# Shaping a nanobody against a gamma-glutamyl cyclotransferase

A methionine on a helix stands out at this site on gamma-glutamyl cyclotransferase from Bacillota: the starting nanobody touched it with its framework and all three binding loops (CDRs). The structures here were modeled rather than measured, so read every effect on binding as a prediction.

Target sequence: MKVEKRLNVAYGSNLNLGQMVMRCKAAKVYGKGMLKGYRLLFKGQMENAYCTIEKKRGGKVPVVVWELEPEDEKALDFYEGYPRFYEKEDVKVTLEDGTVITAMVYIMTDKILDRIHLNLPSRSYLETVKEGYKAAGFDETFIEEALAISEKAIKKYPPKFL

Starting nanobody: QWQLVESGGGLVQAGGSLRLSCTASGFTSSPDVMGWYRQTAGNEREWVAFIWLDGITKYADSVKGRFTISRDNAKNTVYLQMNSLKPEDTAVYYCATDKGPDSGGGPGGVYWGQGTPVTVSS

This is the structural model for those sequences.
Amino acid sequence: MKVEKRLNVAYGSNLNLGQMVMRCKAAKVYGKGMLKGYRLLFKGQMENAYCTIEKKRGGKVPVVVWELEPEDEKALDFYEGYPRFYEKEDVKVTLEDGTVITAMVYIMTDKILDRIHLNLPSRSYLETVKEGYKAAGFDETFIEEALAISEKAIKKYPPKFL
Amino acid sequence: QWQLVESGGGLVQAGGSLRLSCTASGFTSSPDVMGWYRQTAGNEREWVAFIWLDGITKYADSVKGRFTISRDNAKNTVYLQMNSLKPEDTAVYYCATDKGPDSGGGPGGVYWGQGTPVTVSS
């Protein structure tokens, strides 16, 4: 049986191999690379923010590209709360060997922005992302920059629901 | 409300066997996937075995052929039969599941039990 496979970009908790293996029965690492023109952010509720990306001229985000079977994409759609929390976009990824591929990425939707703010993740979620960075050999300063952006935003615009 | 209750850990001699179990309870749907991670002192948790509702299983290379995962879907219980145990299998074993998105909105996540220690002596 021939089944068309899909390339998917991971930049957050799906970098974590141990969790991704549980989440997707057949997913395999296709490669590692850089998503240019984007920056990493944390958005959500206080101490419950999750990774997203947004367009930023000159920005970049290190990524792992997964090869997904159709059942794996269905499982990720459920986990990501697609389409209510994350939407799908096609993006260009520059792989380590310099080749450019097109792959799908989950990006947090702007349809819930009145409930989702630049904020800090839970300790557990942050540790999950850091484990993925360490395993992939990624520079954790990308995470530190995203945290700093949230910390600055919280100081300027304290949470409205306090 | 998720509760993962693990049992079956203990001390066993090399070459021996242990059977771990873990029951998921709460007011949510049965978890699609359940399984086991383990952690040795000073190291990150590593995955061991997973089983899905449809019966598909996945094993880490280090345990293939020695460990068998099974589940009783009616009881939301997963079992790990560990045979031919080696000193290298000494770890804290954690039951885990990946819960779906919550009703308040947000992606799902991995939920962990408290862990059950396994010591394999030579």
């Amino acid at each position: 049986m021939k089944v068309e496979k899909r390339l998917n970009v991971a930049y957050g908790s799906n970098l974590n191999l141990g969790q991704m293996v549980m989440r997707c029965k057949a997913a395999k690492v296709y490669g590692k690379g850089m998503l240019k023109g984007y920056r990493l952010l944390f958005k959500g509720q206080m101490e419950n923010a999750y990774c997203t990306i947004e367009k930023k001229r000159g920005g970049k985000v290190p990524v792992v590209v997964w090869e997904l079977e159709p059942e794996d994409e269905k499982a990720l759609d459920f986990y990501e709360g697609y389409p209510r929390f994350y939407e799908k976009e096609d993006v260009k990824v520059t792989l380590e060997d310099g080749t450019v591929i097109t792959a799908m990425v989950y990006i947090m939707t702007d349809k819930i922005l009145d409930r989702i703010h630049l904020n800090l993740p839970s300790r557990s979620y942050l540790e999950t992302v850091k484990e993925g960075y360490k395993a992939a050999g990624f520079d954790e300063t990308f995470i530190e920059e995203a945290l700093a952006i949230s910390e600055k935003a919280i100081k300027k615009y304290p949470p409205k629901f306090l | 409300q998720w509760q993962l209750v693990e049992s079956g850990g203990g001390l066993v001699q090399a070459g021996g066997s242990l059977r771990l179990s873990c029951t998921a309870s709460g007011f949510t749907s049965s978890p699609d996937v359940m399984g086991w991670y383990r952690q040795t002192a000073g190291n990150e948790r590593e995955w061991v075995a997973f089983i899905w509702l449809d019966g598909i299983t996945k094993y880490a290379d280090s345990v293939k052929g020695r460990f068998t995962i099974s589940r009783d879907n009616a009881k939301n219980t997963v079992y790990l039969q560990m045979n031919s145990l080696k000193p290298e299998d000494t770890a804290v074993y954690y039951c885990a599941t990946d819960k779906g998105p919550d009703s308040g909105g947000g992606p799902g996540g991995v939920y962990w039990g408290q862990g059950t220690p396994v010591t394999v002596s030579s």

Numbering runs sequentially along each chain, not by an antibody scheme. The methionine is the target's Met22, flanked by Val21 and Arg23, with Lys25 in a loop just beyond. The binder's CDR2 lay along this stretch, while its CDR3 reached an aromatic patch formed by the target's Tyr50, Phe78, Tyr79, Phe85 and Tyr86. Each design was built on the best design so far, and only improvements were carried forward.

Design 1. G100E replaced a CDR3 glycine that grazed the target's Phe78. Introducing it decreased the binder's predicted affinity. No reliable bound structure emerged, but a charged carboxylate may be a poor neighbor for that nonpolar ring.

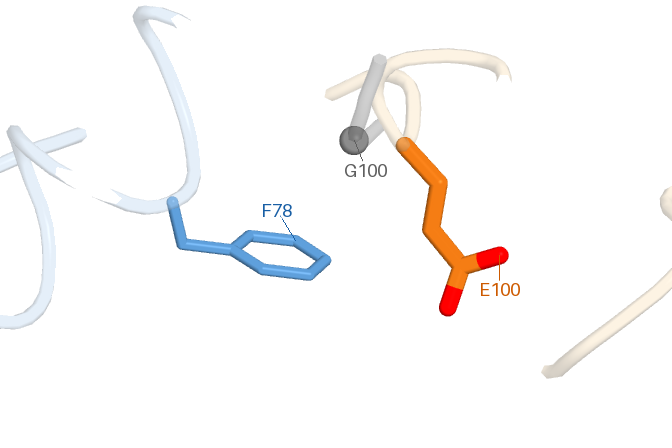
G100E beside Phe78, with the old residue in gray, the new side chain in orange and the target's residues in blue. Dashes in these pictures mark polar contacts in a single prediction; only those that persist from model to model count as bonds in the text.

Design 2. D54G removed the CDR2 aspartate that formed a salt bridge with the target's Lys25. The variant's computed affinity was lower than that of the best design so far. Its placement on the target was uncertain, though losing the charge pair is a likely cause.

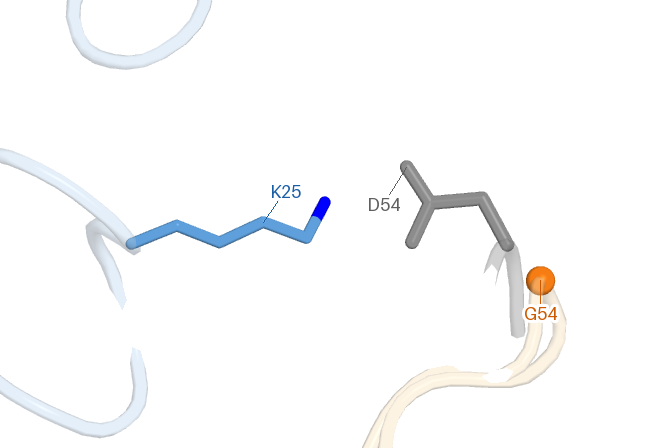
D54G next to the target's Lys25.

Design 3. D98Y changed a CDR3 aspartate that rested against the target's Met22 and Tyr79 and paired with Arg23. What it did, basically, was reduce predicted binding. The new contacts could not be trusted, but tyrosine has no negative charge to offer the arginine and may be too bulky here.

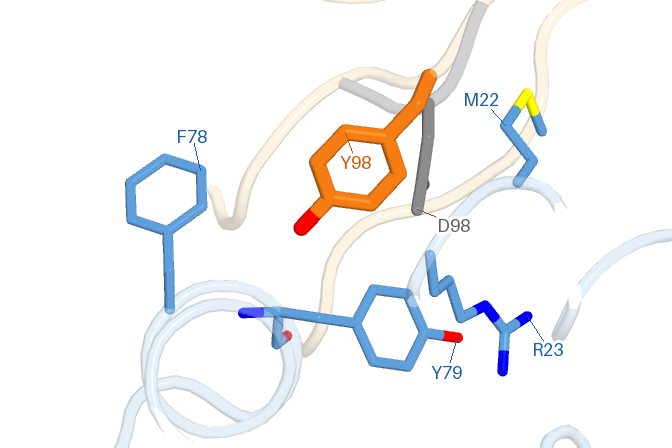
D98Y among the target's Met22, Arg23, Phe78 and Tyr79.

Design 4. F50H altered a CDR2 ring lying on the target's Val21 and Met22, while P101L replaced a CDR3 proline against its Phe78. Introducing the pair decreased predicted affinity sharply and left no dependable model of the complex. Histidine is more polar than phenylalanine and leucine less rigid than proline, so either could have been responsible.

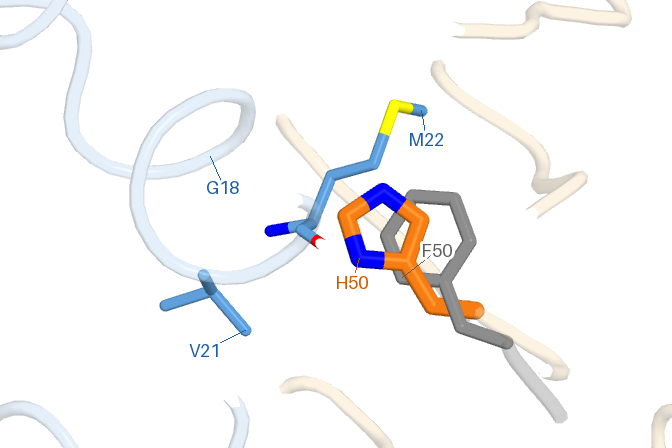
F50H near the target's Gly18, Val21 and Met22.

Design 5. G106P put proline at a CDR3 glycine that brushed the target's Tyr50 and Phe85. Seemingly, this variant's modeled affinity was lower than that of the best design so far. How it would sit was unclear, but proline may forbid a backbone shape that glycine allowed.

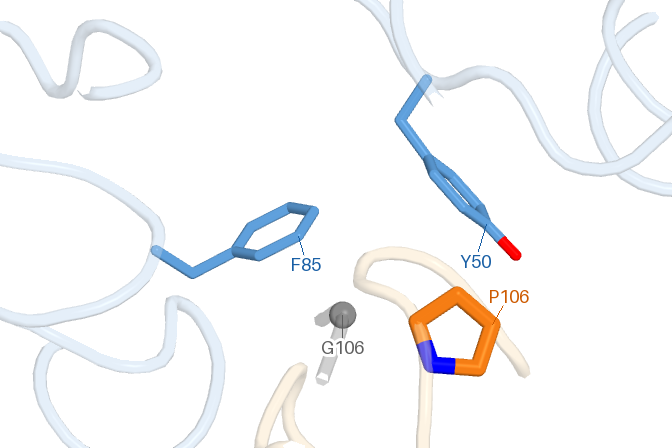
G106P beside the target's Tyr50 and Phe85.

Design 6. P107F swapped out the CDR3 proline nestled against the target's Tyr50, Tyr79 and Tyr86. Its basic effect was to reduce predicted binding, with no convincing bound arrangement. Proline both bends a loop and stacks well on aromatic rings, and the larger phenylalanine probably could not reproduce that fit.

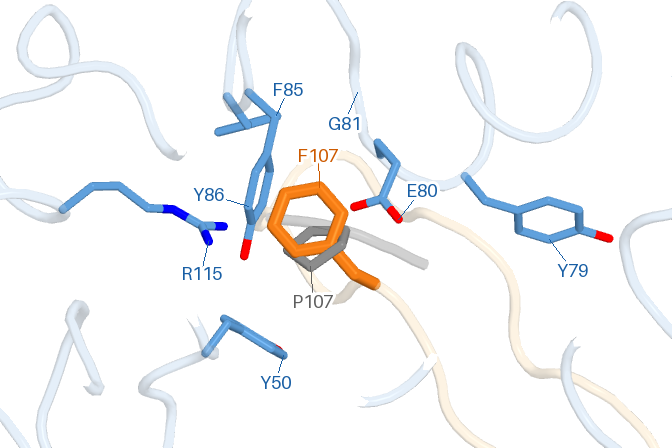
P107F amid target residues including Tyr50, Tyr79, Phe85 and Tyr86.

Design 7. G105W placed tryptophan at a CDR3 glycine in faint contact with the target's Phe85. Introducing it left predicted affinity about unchanged, and it was not kept. The ring lay against the target's Gln45 and Arg115, and the binder's Pro101 and Pro107 added contacts. Packing on flexible, polar side chains may be worth little.

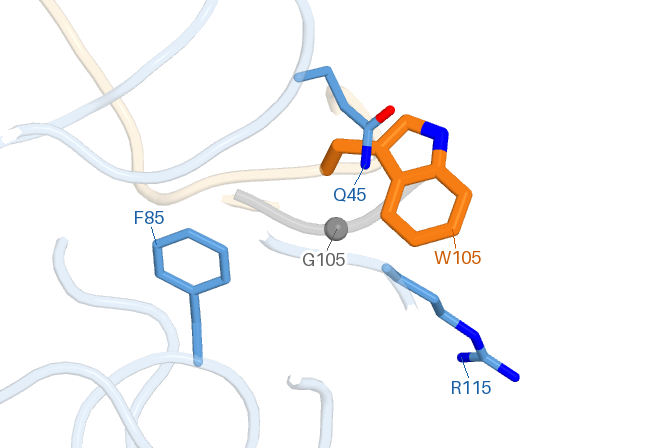
G105W with the target's Gln45, Phe85 and Arg115.

Design 8. G104D changed the neighboring glycine, which skimmed the target's Phe85 and Arg115. The variant's computed affinity was higher, making it the best design so far. Asp104 hydrogen-bonded to the target's Asn48 and Tyr50. A carboxylate readily accepts such bonds from an amide and a hydroxyl, which probably helped anchor the loop.

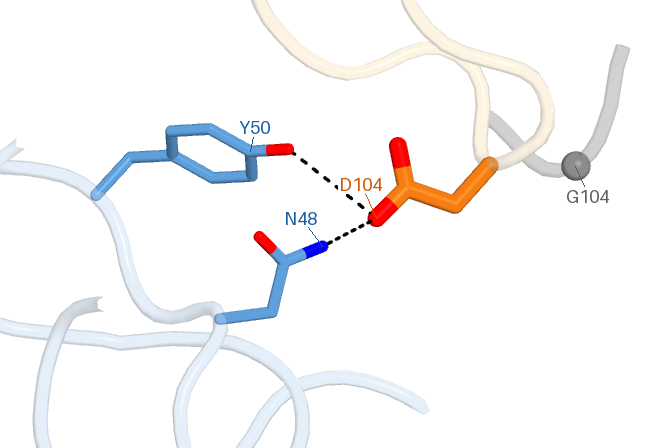
G104D beside the target's Asn48 and Tyr50.

Design 9. I56T shrank a CDR2 residue touching the target's Lys25, and S103D changed a CDR3 serine with no lasting target contact. What they did, basically, was boost predicted binding, and both were kept. Thr56 still touched Lys25, and Asp103 found no steady partner. Elsewhere, the binder's Trp52 hydrogen-bonded to the target's Met22 backbone, and its Pro107 backbone to the target's Arg23. The benefit may have been indirect, and neither mutation can claim it alone.

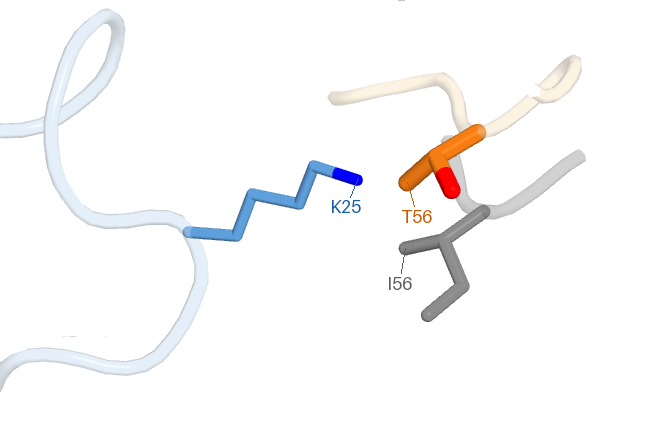
I56T next to the target's Lys25.

Design 10. K99H and G105L changed CDR3 residues at the fringe of the interface, the first near the target's Phe78 and Tyr79, the second near its Glu80, Gly81 and Phe85. Introducing them left expected affinity much the same, so both were dropped. Leu105 met the target's Gln45 and Arg115, as tryptophan had. The binder's Asp104 gained a salt bridge to the target's Arg84, perhaps offset by hydrogen bonds lost elsewhere.

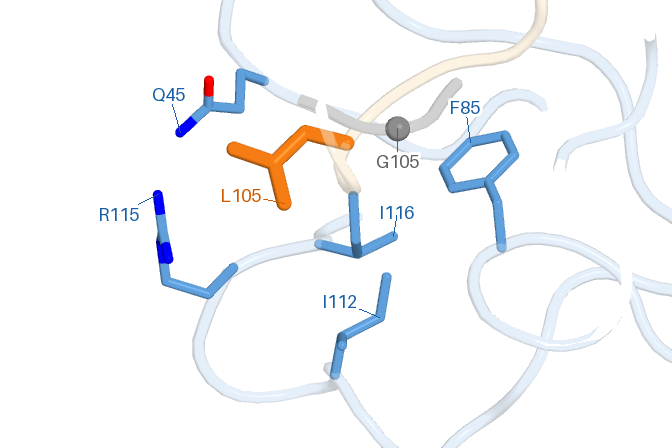
G105L with target residues including Gln45, Phe85 and Arg115.

Design 11. S30R changed a CDR1 serine with no regular target contact, and G100P replaced the glycine grazing the target's Phe78 and Tyr79. Seemingly, the variant's modeled affinity was lower than that of the best design so far. Pro100 settled on Phe78 and Arg30 stayed unengaged. The binder lost hydrogen bonds from Asp102 and Pro107 but gained others at Gly108, so the contacts give no clear explanation.

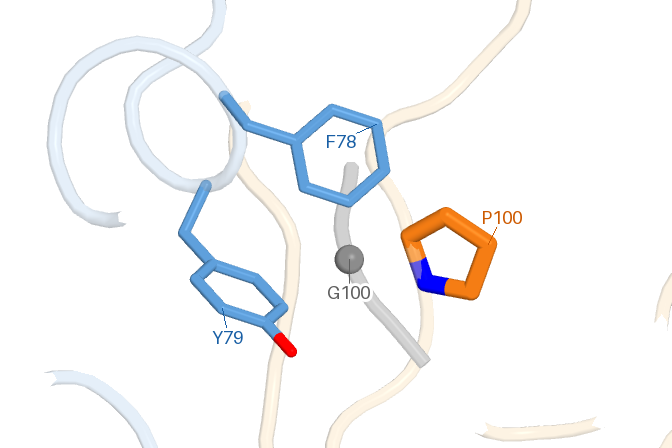
G100P beside the target's Phe78 and Tyr79.

Design 12. K99R exchanged one positive residue for another where CDR3 lightly touched the target's Phe78 and Tyr79. Basically, it left predicted binding as it was, and lysine stayed. Arg99 made no persistent target contact, suggesting that this side chain contributes little.

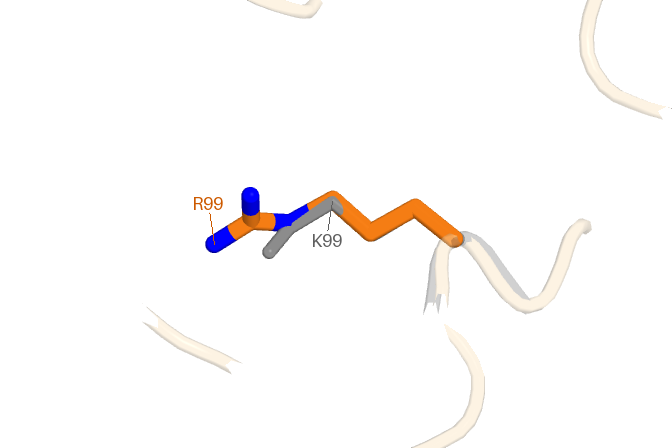
K99R, with no target residue close enough to be drawn.

Design 13. D98G stripped away the binder side chain that met the target's Met22, Arg23 and Tyr79. Introducing it decreased computed affinity. Glycine made no salt bridge and scarcely reached Met22 or Tyr79. With tyrosine also unfavorable, this position seemed to suit a short, polar side chain.

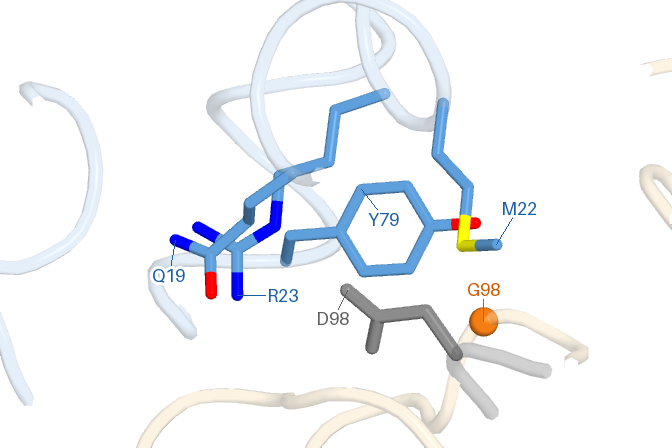
D98G among the target's Gln19, Met22, Arg23 and Tyr79.

Design 14. T56I restored isoleucine against the target's Lys25, and G106P again replaced the glycine brushing its Tyr50 and Phe85. The variant's predicted affinity was far lower than that of the best design so far. Ile56 still touched Lys25, and Pro106 pressed on the target's Tyr50, Phe85 and Tyr86, but the binder's Trp52, Pro101 and Asp102 all lost contacts. Proline had hurt alone and may have distorted the loop, though the reversion could have contributed.

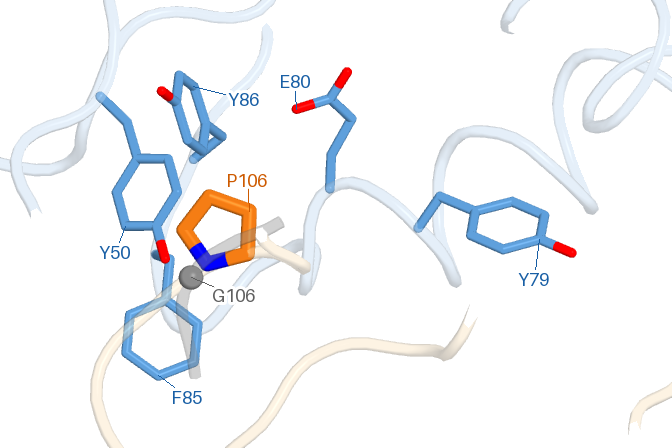
G106P with the target's Tyr50, Tyr79, Glu80, Phe85 and Tyr86.

Design 15. T57I changed a CDR2 threonine without a steady target contact, while G100P revisited the glycine by the target's Phe78 and Tyr79. What the pair did was boost predicted binding, and both were carried forward. Pro100 rested on Phe78, while Ile57 stayed out of the interface. The binder's Asp98 traded its salt bridge with the target's Arg23 for a hydrogen bond to Tyr79, and the binder's Gly108 backbone picked up Arg23. The contacts do not settle why G100P fared better with T57I than with S30R.

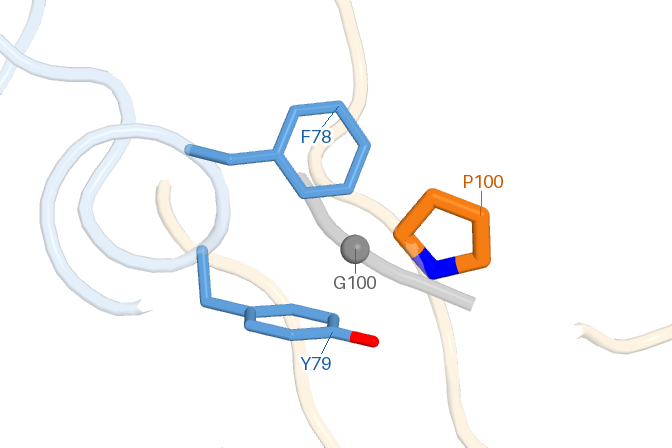
G100P near the target's Phe78 and Tyr79.

Design 16. D102W replaced a CDR3 aspartate that by now had no stable target contact, and P107I the proline against the target's Tyr50, Glu80, Phe85 and Tyr86. Introducing both decreased modeled affinity. The binder shifted, bringing Ile107 to the target's Ser122. Trp102 hydrogen-bonded to the target's backbone and lay on its Phe78, Gly81 and Phe85, while the binder's Pro100 and Pro101 left Phe78. The new contacts apparently did not make up for the lost proline packing.

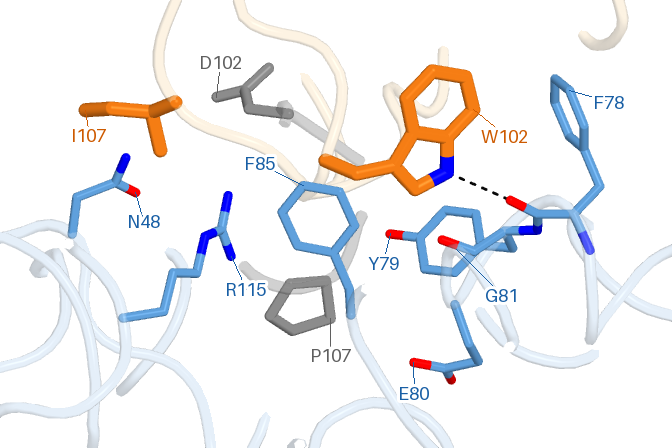
P107I and D102W near the target's Phe78, Tyr79 and Phe85, with the old binder laid onto the new pose.

Design 17. S30R again changed the unengaged CDR1 serine, and D98G removed the aspartate that touched the target's Met22 and hydrogen-bonded to its Tyr79. Seemingly, the variant's computed affinity was lower than that of the best design so far. Arg30 found no partner, and Gly98 hardly reached either target residue. This echoed D98G alone and suggests that Asp98 mattered even without its salt bridge, although S30R may share the blame.

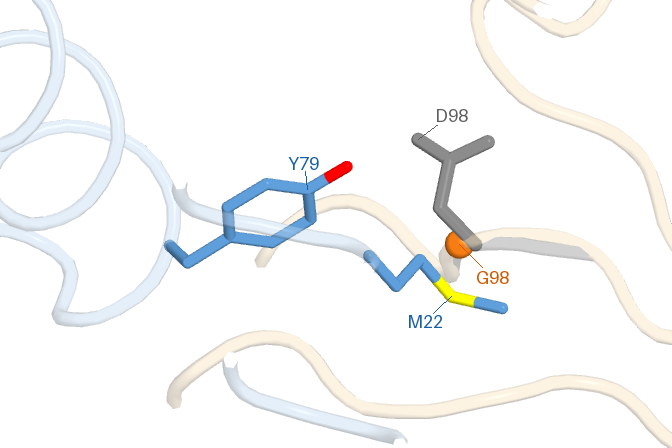
D98G beside the target's Met22 and Tyr79.

Design 18. P107V put valine in place of the binder's proline among the target's Tyr50, Glu80, Phe85 and Tyr86. What it did, basically, was greatly reduce predicted binding. Valine held on to Tyr50 only, and the binder's Gly108 lost its backbone hydrogen bond with the target's Tyr79. Since valine is close to proline in size, the ring's shape and its hold on the backbone were probably what counted.

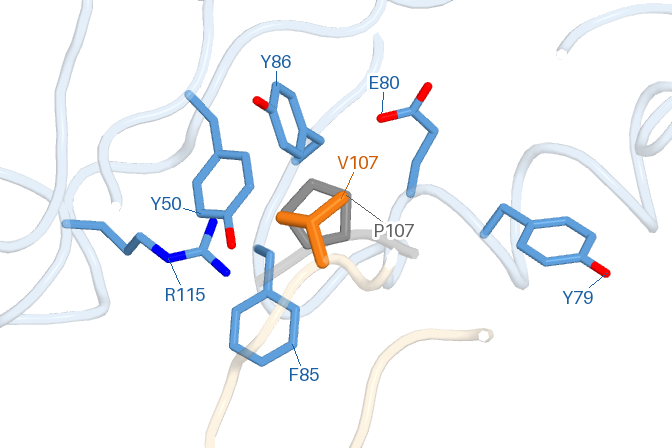
P107V amid target residues including Tyr50, Tyr79, Phe85 and Tyr86.

The best overall was design 15, which carried I56T, T57I, G100P, S103D and G104D. It was predicted to bind far better than the starting nanobody, and its interface was modeled with confidence.

Final sequence: QWQLVESGGGLVQAGGSLRLSCTASGFTSSPDVMGWYRQTAGNEREWVAFIWLDGTIKYADSVKGRFTISRDNAKNTVYLQMNSLKPEDTAVYYCATDKPPDDDGGPGGVYWGQGTPVTVSS

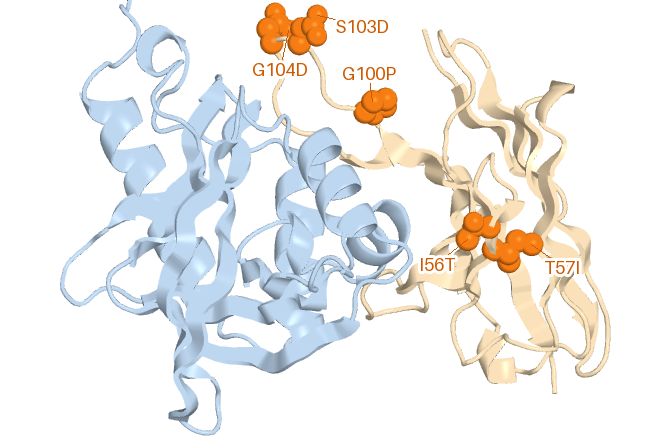
The whole final complex, with the target in pale blue, the binder in pale orange and the side chains that differ from the start as orange spheres.

So what does this target want? The predictions favor a nonpolar cover over its Val21 and Met22, supplied by the binder's Val33, Trp47, Phe50, Trp52 and Val110. Beside that cover they favor short acidic side chains: Asp54 for the target's Lys25, and Asp98 by its Met22, Arg23 and Tyr79.

On the target's aromatic patch, they favor compact proline rings, most clearly the binder's Pro107, with Pro100 and Pro101 on the target's Phe78 and the Gly108 backbone bonded to its Arg23 and Tyr79. Aspartate at binder position 104 was the only mutation to help on its own, although its hydrogen bonds were not among the final contacts. The other retained mutations helped as pairs.

The predictions argue against replacing the binder's Asp54, Asp98 or Pro107, combining F50H with P101L, or placing glutamate at 100 or proline at 106. Extra contact alone was not enough: large side chains at binder position 105 touched more of the target without improving predicted binding.